Nanobody replacements against the response regulator SirA from Alteromonadaceae

Target sequence: MSHKIDARGLKCPMPLLKLKLAVKKCQSGDNISLLVSDPASSIDVRRWANKMGYIVDTVKIDQTQTQIFVQI

Starting nanobody, numbered sequentially along the chain: EVQLQESGGGLVQAGGSLRLSCAASGSISSIYVMGWYRQAPGKQREVVAVIYDDGMTLYVDSVKGRFTISRDNAKNTVYLQMNSLKPEDTAVYYCNVRLRGRGFPREWGKGTLVTVSS

Computed backbone of the complex, before any changes:
């Protein structure tokens, strides 16, 4: 099951909060794609996901777009 | 496993158009995201465009309005229509897939050269 979150334009902590809400709807093995524009949010999301034991991968598209892939 | 075959690169004058194709074969039901990256001489490889399994698309800002990514599900093929080409679009273009498996494994094509002359 895959979930997509567009959080471009939002600043920390809003992208992380949106991710946390989506995770509550997930089962193990579910995928989330999170799109952010705020560099601080990219750092916060990766740190939180790693702490929770989720697999995370990040792809920077340009200065205003970063994809963050999280696997529950 | 997914295998990728790119085609459609070449030499084109500025203002011209090219259409890149990437045919996927193998375990294609596992594909989560397909897309195109490019690498110009002396630069790092960058995302150009991606298309998700539900049809959602993303583009790097420098190509928005000029490039269109699309897919033909019957042929398991993704396309990149490149219009209004500029010399700065010159690069090797790589097809890429991200799979749903553990760790989001990726597979890469061999690349196809696009040269845009001024």
């Amino acid at each position: 099951m895959s979930h997509k979150i567009d959080a471009r334009g939002l600043k920390c902590p809003m992208p992380l909060l949106k991710l946390k809400l989506a995770v509550k709807k997930c089962q193990s093995g579910d995928n989330i794609s999170l799109l952010v524009s705020d560099p601080a949010s990219s750092i916060d999301v990766r740190r939180w996901a790693n702490k929770m034991g989720y697999i995370v991968d990040t792809v920077k598209i340009d200065q205003t777009q970063t994809q963050i892939f999280v696997q529950i | 496993e997914v295998q990728l075959q790119e085609s459609g690169g070449g030499l084109v004058q500025a203002g011209g158009s090219l259409r890149l194709s990437c045919a996927a074969s193998g375990s294609i039901s596992s594909i989560y995201v397909m897309g195109w990256y490019r690498q110009a001489p002396g630069k790092q490889r960058e995302v150009v465009a991606v298309i998700y399994d539900d049809g959602m698309t993303l583009y790097v800002d420098s190509v928005k309005g000029r490039f269109t990514i699309s897919r033909d599900n019957a042929k398991n093929t993704v396309y990149l229509q490149m219009n209004s080409l500029k010399p700065e679009d010159t690069a090797v273009y790589y097809c890429n897939v991200r799979l749903r498996g553990r760790g989001f494994p990726r597979e890469w094509g061999k690349g196809t050269l696009v040269t845009v002359s001024s």

All structures and binding outcomes here were computed, and none was measured.

1. The D54S/R102N/R106V mutant was compared with the starting template, and its predicted binding was judged far worse. Binder D54 in CDR2 had formed a salt bridge with target K4, which serine could not supply. In CDR3, R102 had rested against target I55, while R106 had only grazed the target. The mutant could not be placed reliably, so the cause stayed open.

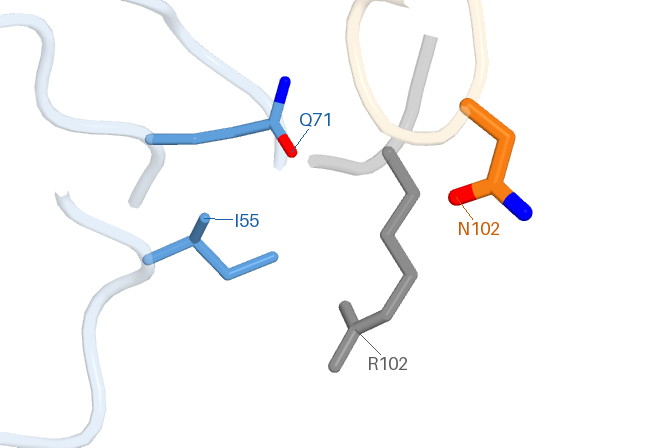
R102N overlaid on the earlier pose near target I55 and Q71, with the old side chain gray, the new one orange and target residues blue. These views use one predicted model apiece and draw its polar contacts as dashes; only those that persist from model to model count as bonds in the text.

2. Status of R102P/F104G: predicted affinity fell far below the template's, and no dependable complex emerged. The ring of binder F104 had lain against target N31, F69, V70 and Q71. Glycine removed that ring and added flexibility, while proline constrained the backbone nearby. Either could have disturbed CDR3.

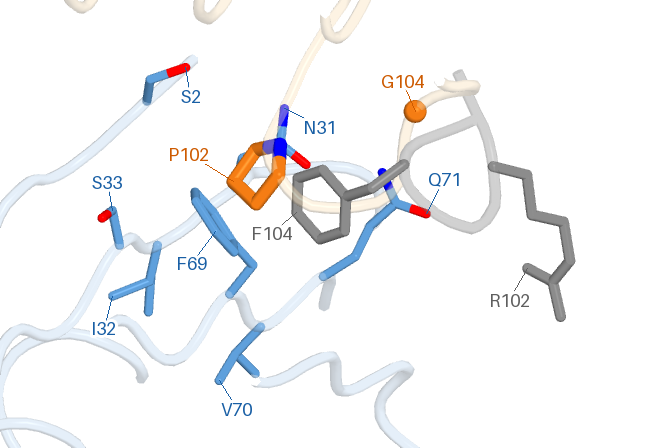
R102P/F104G overlaid on the earlier pose, with target N31, F69, V70 and Q71.

3. Modelled binding after V33G/F104G was much weaker, with no trustworthy placement. Binder V33 in CDR1 and F104 had both touched target F69. Removing both side chains may have left that aromatic ring poorly covered.

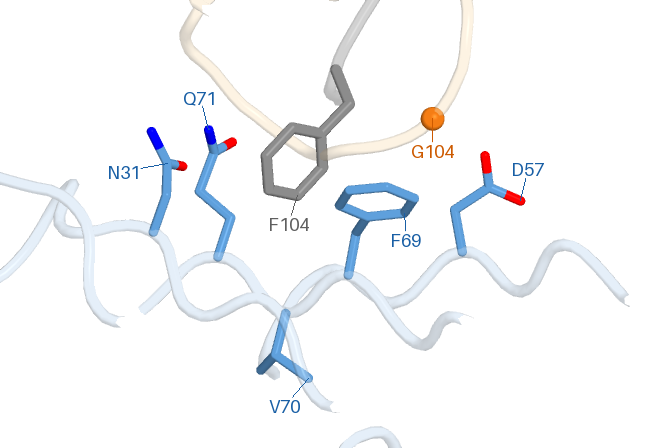
F104G overlaid on the earlier pose, with target N31, F69, V70 and Q71.

4. The V33W/L58Y mutant was predicted to bind far less tightly than the template. Binder V33 had met target F69, and L58 in CDR2 had fitted against target L35, I61 and Q67. Larger aromatic side chains may have crowded these strand residues, although the modelled complex was too uncertain to show it.

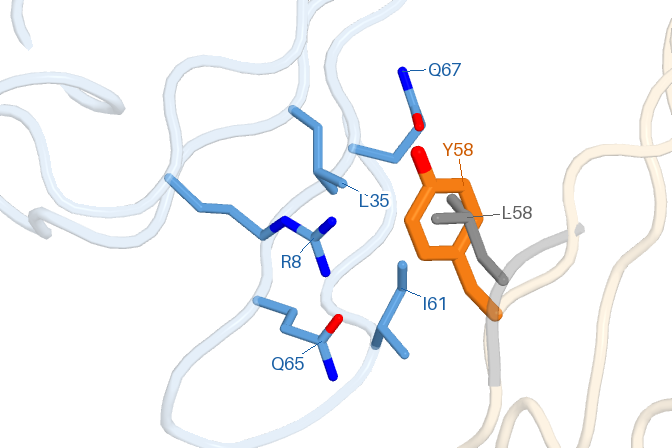
L58Y with target L35, I61, Q65 and Q67.

5. For L58Y/R98W, predicted binding deteriorated sharply, again without a reliable complex. Binder R98 in CDR3 had paired its positive charge with target D57 and leaned on target F69. Tryptophan could not keep the salt bridge. Tyrosine at 58 was shared with the previous mutant, but was never tested alone.

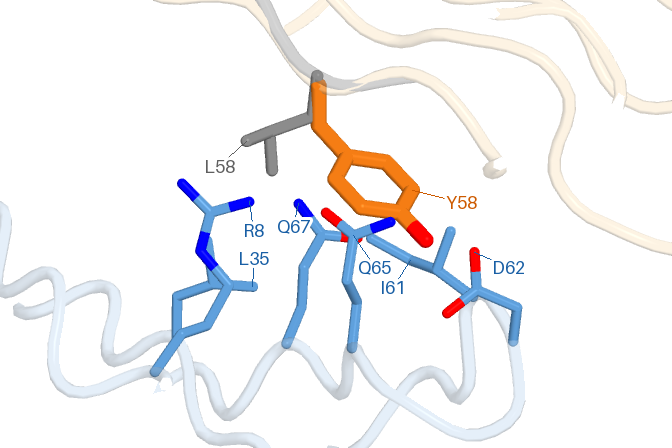
L58Y overlaid on the earlier pose, with target L35, I61 and Q67.

6. Y32F/R100L was compared with the template, and its predicted binding was judged better. Without the hydroxyl, binder F32 kept its contacts with target S2 and F69 and also reached target S33. Binder L100 retained the backbone hydrogen bond to target Q71 and newly settled against target N31. Less polar side chains seemed to fit this edge of the site more closely, though their contributions could not be separated. This mutant became the template.

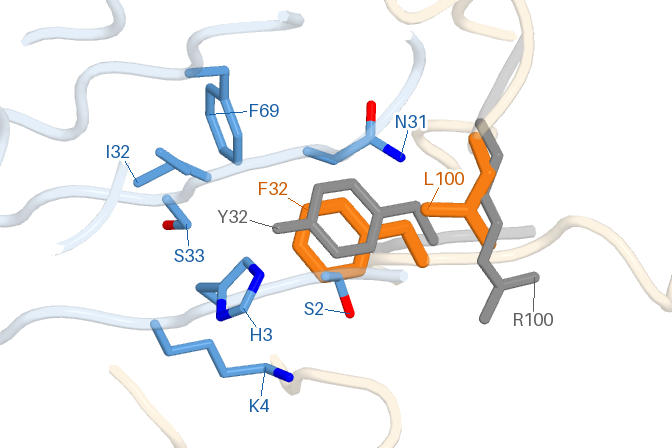
Y32F/R100L with target S2, N31, S33 and F69.

7. Status of D53H/G101A/G103A: predicted affinity diminished relative to the template. Both alanines kept the binder's backbone hydrogen bonds to target Q71, and A103 added contact with target I55. Binder H53, however, lost the aspartate's salt bridge to target K4 and found no stable partner. That lost charge pair was a plausible cause.

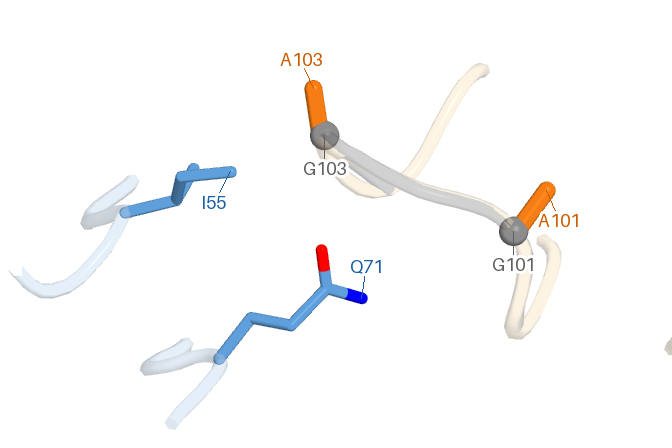
G103A and G101A with target I55 and Q71.

8. Modelled binding after F32M/R106H was much weaker. Binder M32 still touched target F69 but no longer reached target S2 or S33, and the backbone bond from binder G103 to target Q71 also disappeared. Position 106 stayed marginal to the interface, suggesting that a flexible methionine was a poor substitute for the flat ring at 32.

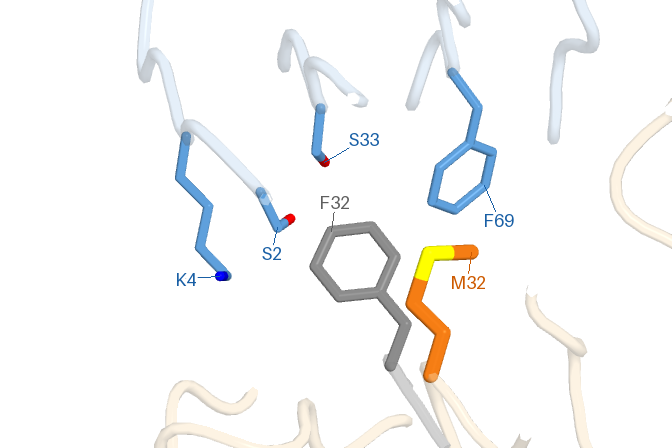
F32M with target S2, K4, S33 and F69.

9. The G103D/F104W mutant was predicted to bind about as tightly as the template. Binder D103 kept the backbone bond to target Q71 and touched target I55. W104 hydrogen-bonded to target N31 and spread onto target I55 and D57. Meanwhile binder F32 lost target S33, and L100 stopped resting against target N31. Gains and losses may have cancelled, and the template was kept.

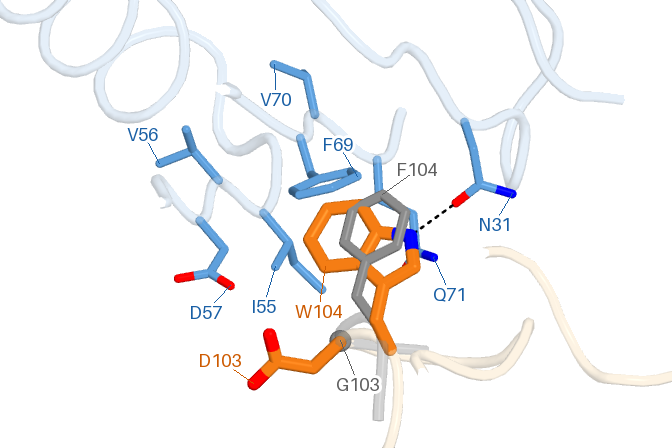
F104W/G103D with target N31, I55, D57, F69 and Q71.

10. For G101A/F104N/R106Q, predicted binding improved. Binder N104 gave up the ring's broad contact for a hydrogen bond to target N31, so an aromatic residue was evidently not essential there. A101 kept the backbone bond to target Q71, and Q106 remained peripheral. Elsewhere, binder F32 extended to target N31 and I32, and binder D53 gained a hydrogen bond to target S2. The replacements together may have let neighbouring loops sit closer. This mutant became the template.

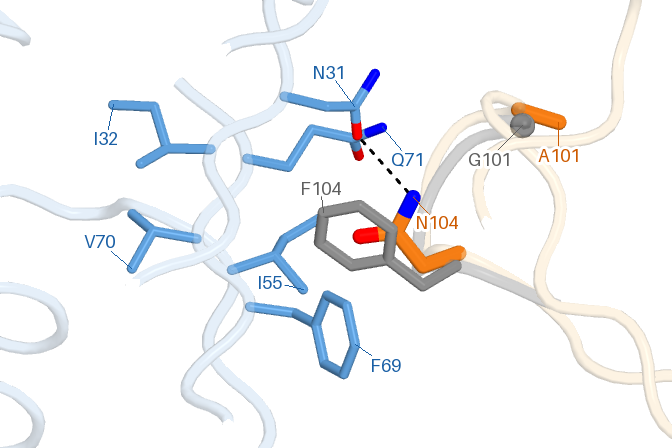
F104N and G101A with target N31, F69, V70 and Q71.

11. F32Y/R102P was compared with the new template, and its predicted binding was judged worse. Binder Y32 hydrogen-bonded to the backbone of target S33 but lost target I32, while P102 gave up target I55. The hydrogen bond from binder D53 to target S2 and the backbone bond from binder L100 to target N31 also vanished. The new polar contact apparently did not offset these losses.

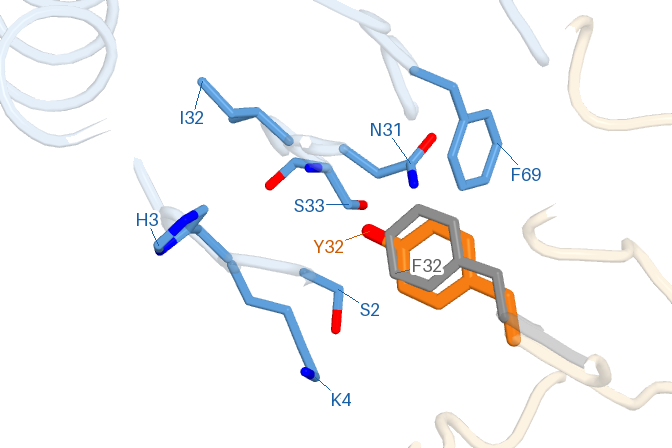
F32Y with target S2, N31, I32, S33 and F69.

12. Status of R98D/R102Q: predicted affinity dropped far below the template's, with no credible placement. Aspartate at binder 98 put a negative charge where arginine had paired with target D57, probably turning attraction into repulsion. Q102 also shortened the side chain that had reached target I55.

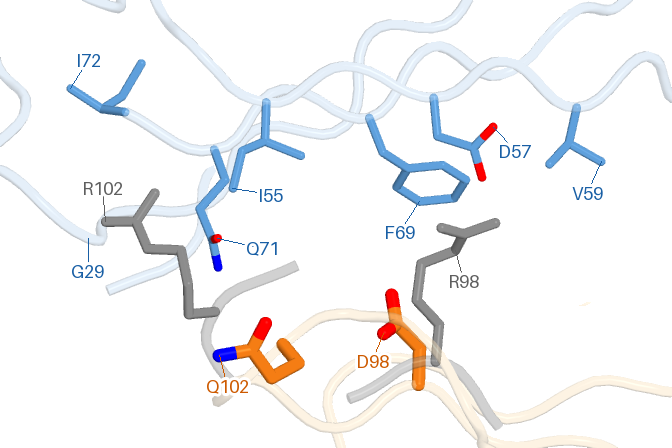
R98D/R102Q overlaid on the earlier pose, with target I55, D57 and F69.

13. Modelled binding after L100A/A101G was weaker. Both binder positions lost their backbone bonds to target Q71, with A100 bonding instead to target S2 and G101 to target N31. Binder F32 also lost target N31, I32 and F69. The larger side chains may have helped hold CDR3 in a shape that supported the neighbouring ring.

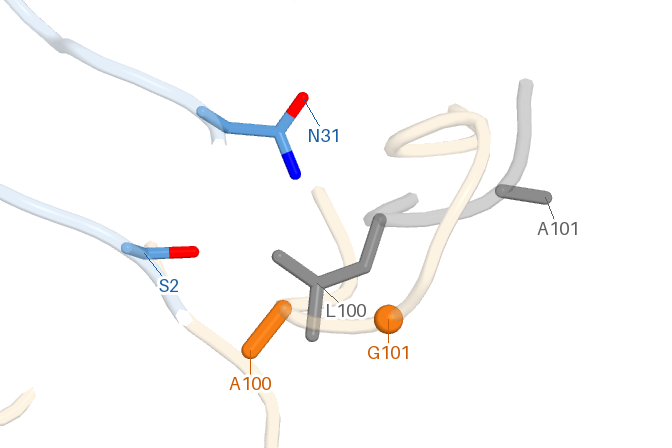
L100A/A101G with target S2 and N31.

14. The D53N/L100Y/G103S mutant was predicted to bind far less tightly, in a shifted position. Neutral binder N53 lost the salt bridge to target K4 and the hydrogen bond to target S2. Y100 moved onto target I55, and neither it nor S103 kept a backbone bond to target Q71. Losing anchors in both CDR2 and CDR3 may have allowed the slide.

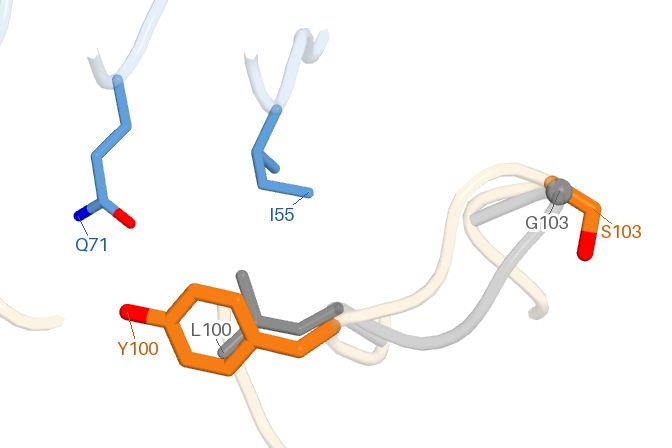
L100Y/G103S with target I55 and Q71, the old binder overlaid on the new pose.

15. For D54G/R102D, predicted binding deteriorated greatly, and the nanobody docked differently. Binder G54 had no side chain to pair with target K4. D102 left target I55 and made a backbone hydrogen bond to target R46, outside the original site. That bond probably reflected the rearrangement more than any useful gain.

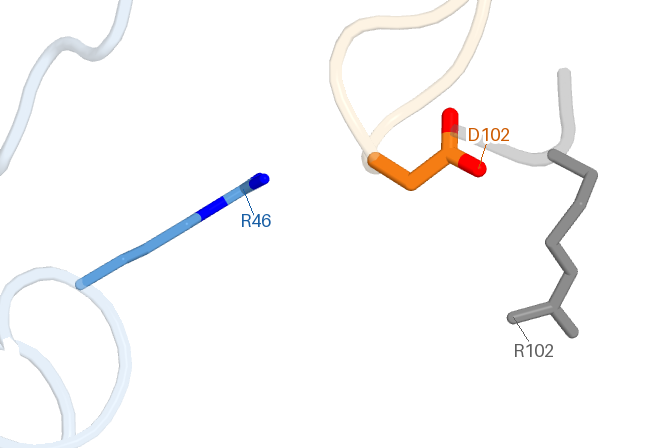
R102D with target R46, the old binder overlaid on the new pose.

16. F32M/Y52V/D54N was compared with the template, and its predicted binding was judged far worse. Binder Y52 had lain against target K4 and hydrogen-bonded to target S33 and Q67, roles for which valine lacked both reach and a hydroxyl. The ring at binder 32 and the charge at 54 went too. No reliable complex was available to distinguish these losses.

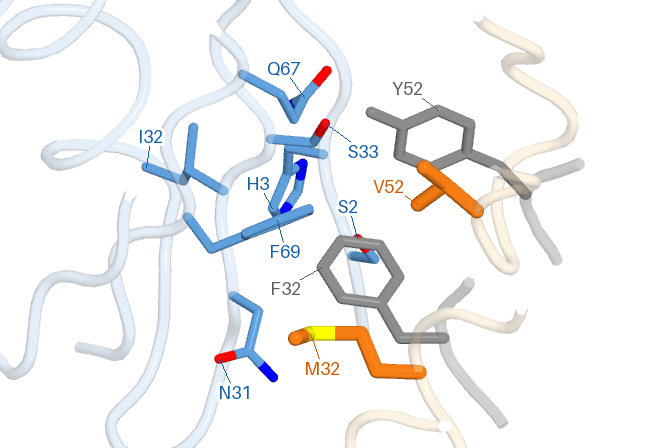
F32M/Y52V with target S2, N31, S33, Q67 and F69.

17. Status of V33T/R102P/N104F: predicted affinity was greatly diminished. The more polar binder T33 only brushed target F69, and P102 lost target I55. F104 recovered its original contacts, but binder F32 lost target N31 and I32, and binder D53 lost target S2. This reversed gains seen in mutant 10, hinting that the ring at 104 hindered the closer fit.

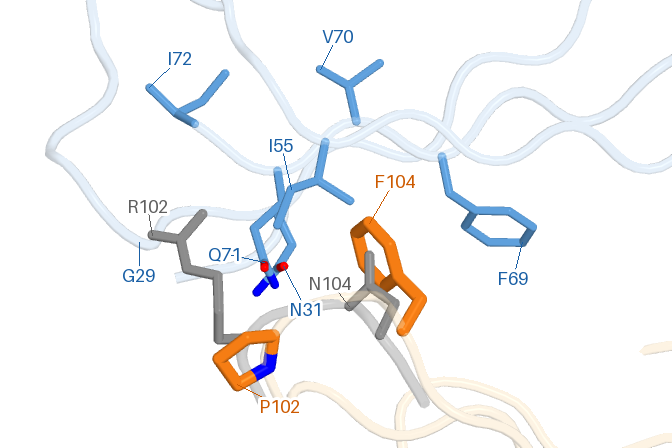
N104F/R102P with target N31, I55, F69, V70 and Q71.

18. Modelled binding after F32T/N104H/Q106H was much weaker, and the placement was unreliable. Threonine was probably too small to cover the patch from target S2 to F69 that binder F32 had occupied. H104 also replaced the amide that had bonded to target N31, while position 106 had made little contact to begin with.

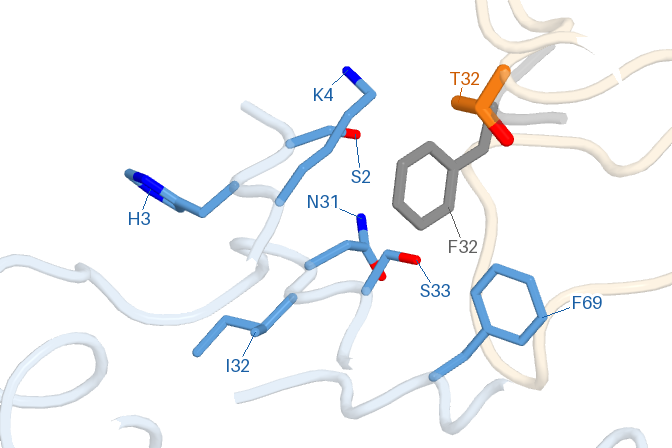
F32T with target S2, N31, I32, S33 and F69.

19. The L100P/N104G mutant was predicted to bind far less tightly than the template. Binder P100 kept a backbone bond to target N31 but lost the one to target Q71, and G104 lost its hydrogen bond to target N31. As in mutant 13, binder F32 came away from target N31, I32 and F69, again suggesting that L100 helped support it.

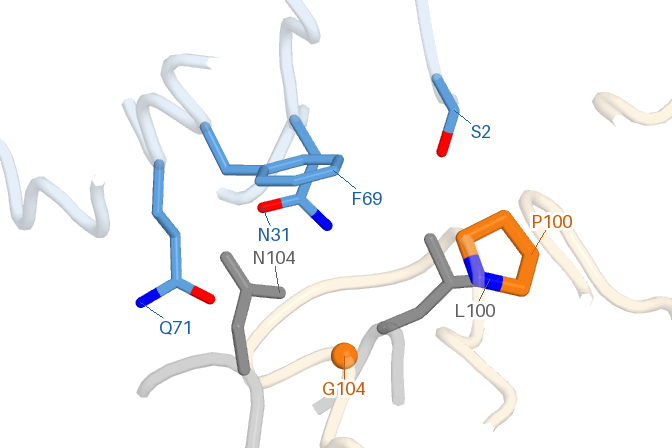
L100P/N104G with target S2, N31, F69 and Q71.

The best design was mutant 10, carrying Y32F/R100L/G101A/F104N/R106Q. It had a confidently modelled interface and far better predicted binding than the starting nanobody.

Final sequence: EVQLQESGGGLVQAGGSLRLSCAASGSISSIFVMGWYRQAPGKQREVVAVIYDDGMTLYVDSVKGRFTISRDNAKNTVYLQMNSLKPEDTAVYYCNVRLLARGNPQEWGKGTLVTVSS

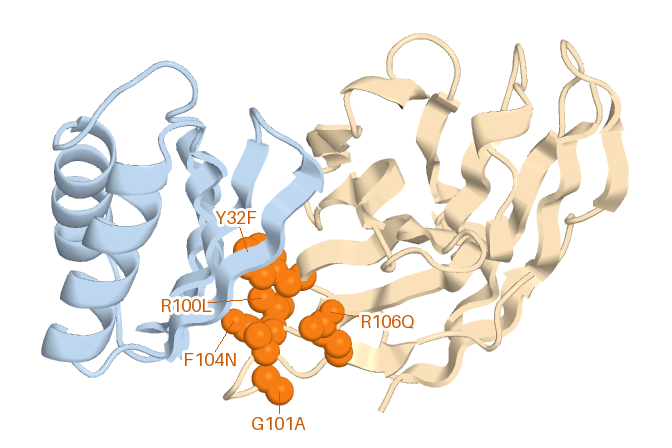
The final complex, with the target pale blue, the binder pale orange and side chains that differ from the start as orange spheres.

The predictions favored a binder that covered the target's strands with nonpolar side chains and matched the nearby charges. Phenylalanine at binder 32 spanned target S2, N31, I32, S33 and F69, with binder V33 also against F69 and binder L58 against target L35 and I61. Aspartates at binder 53 and 54 met target K4, binder R98 met target D57, and binder Y52 hydrogen-bonded to target S33 and Q67. In CDR3, the favored combination was L100 and N104 against target N31, R102 against target I55, and backbone bonds from binder 100, 101 and 103 to target Q71. Binder 106 contributed little direct contact.

The predictions disfavored mutants that removed those charge pairs, lost the ring at 32, put bulky aromatics at 33 or 58, replaced L100 or R102, or placed glycine at 104. Every mutant combined several replacements, so these preferences remained inferences about individual positions.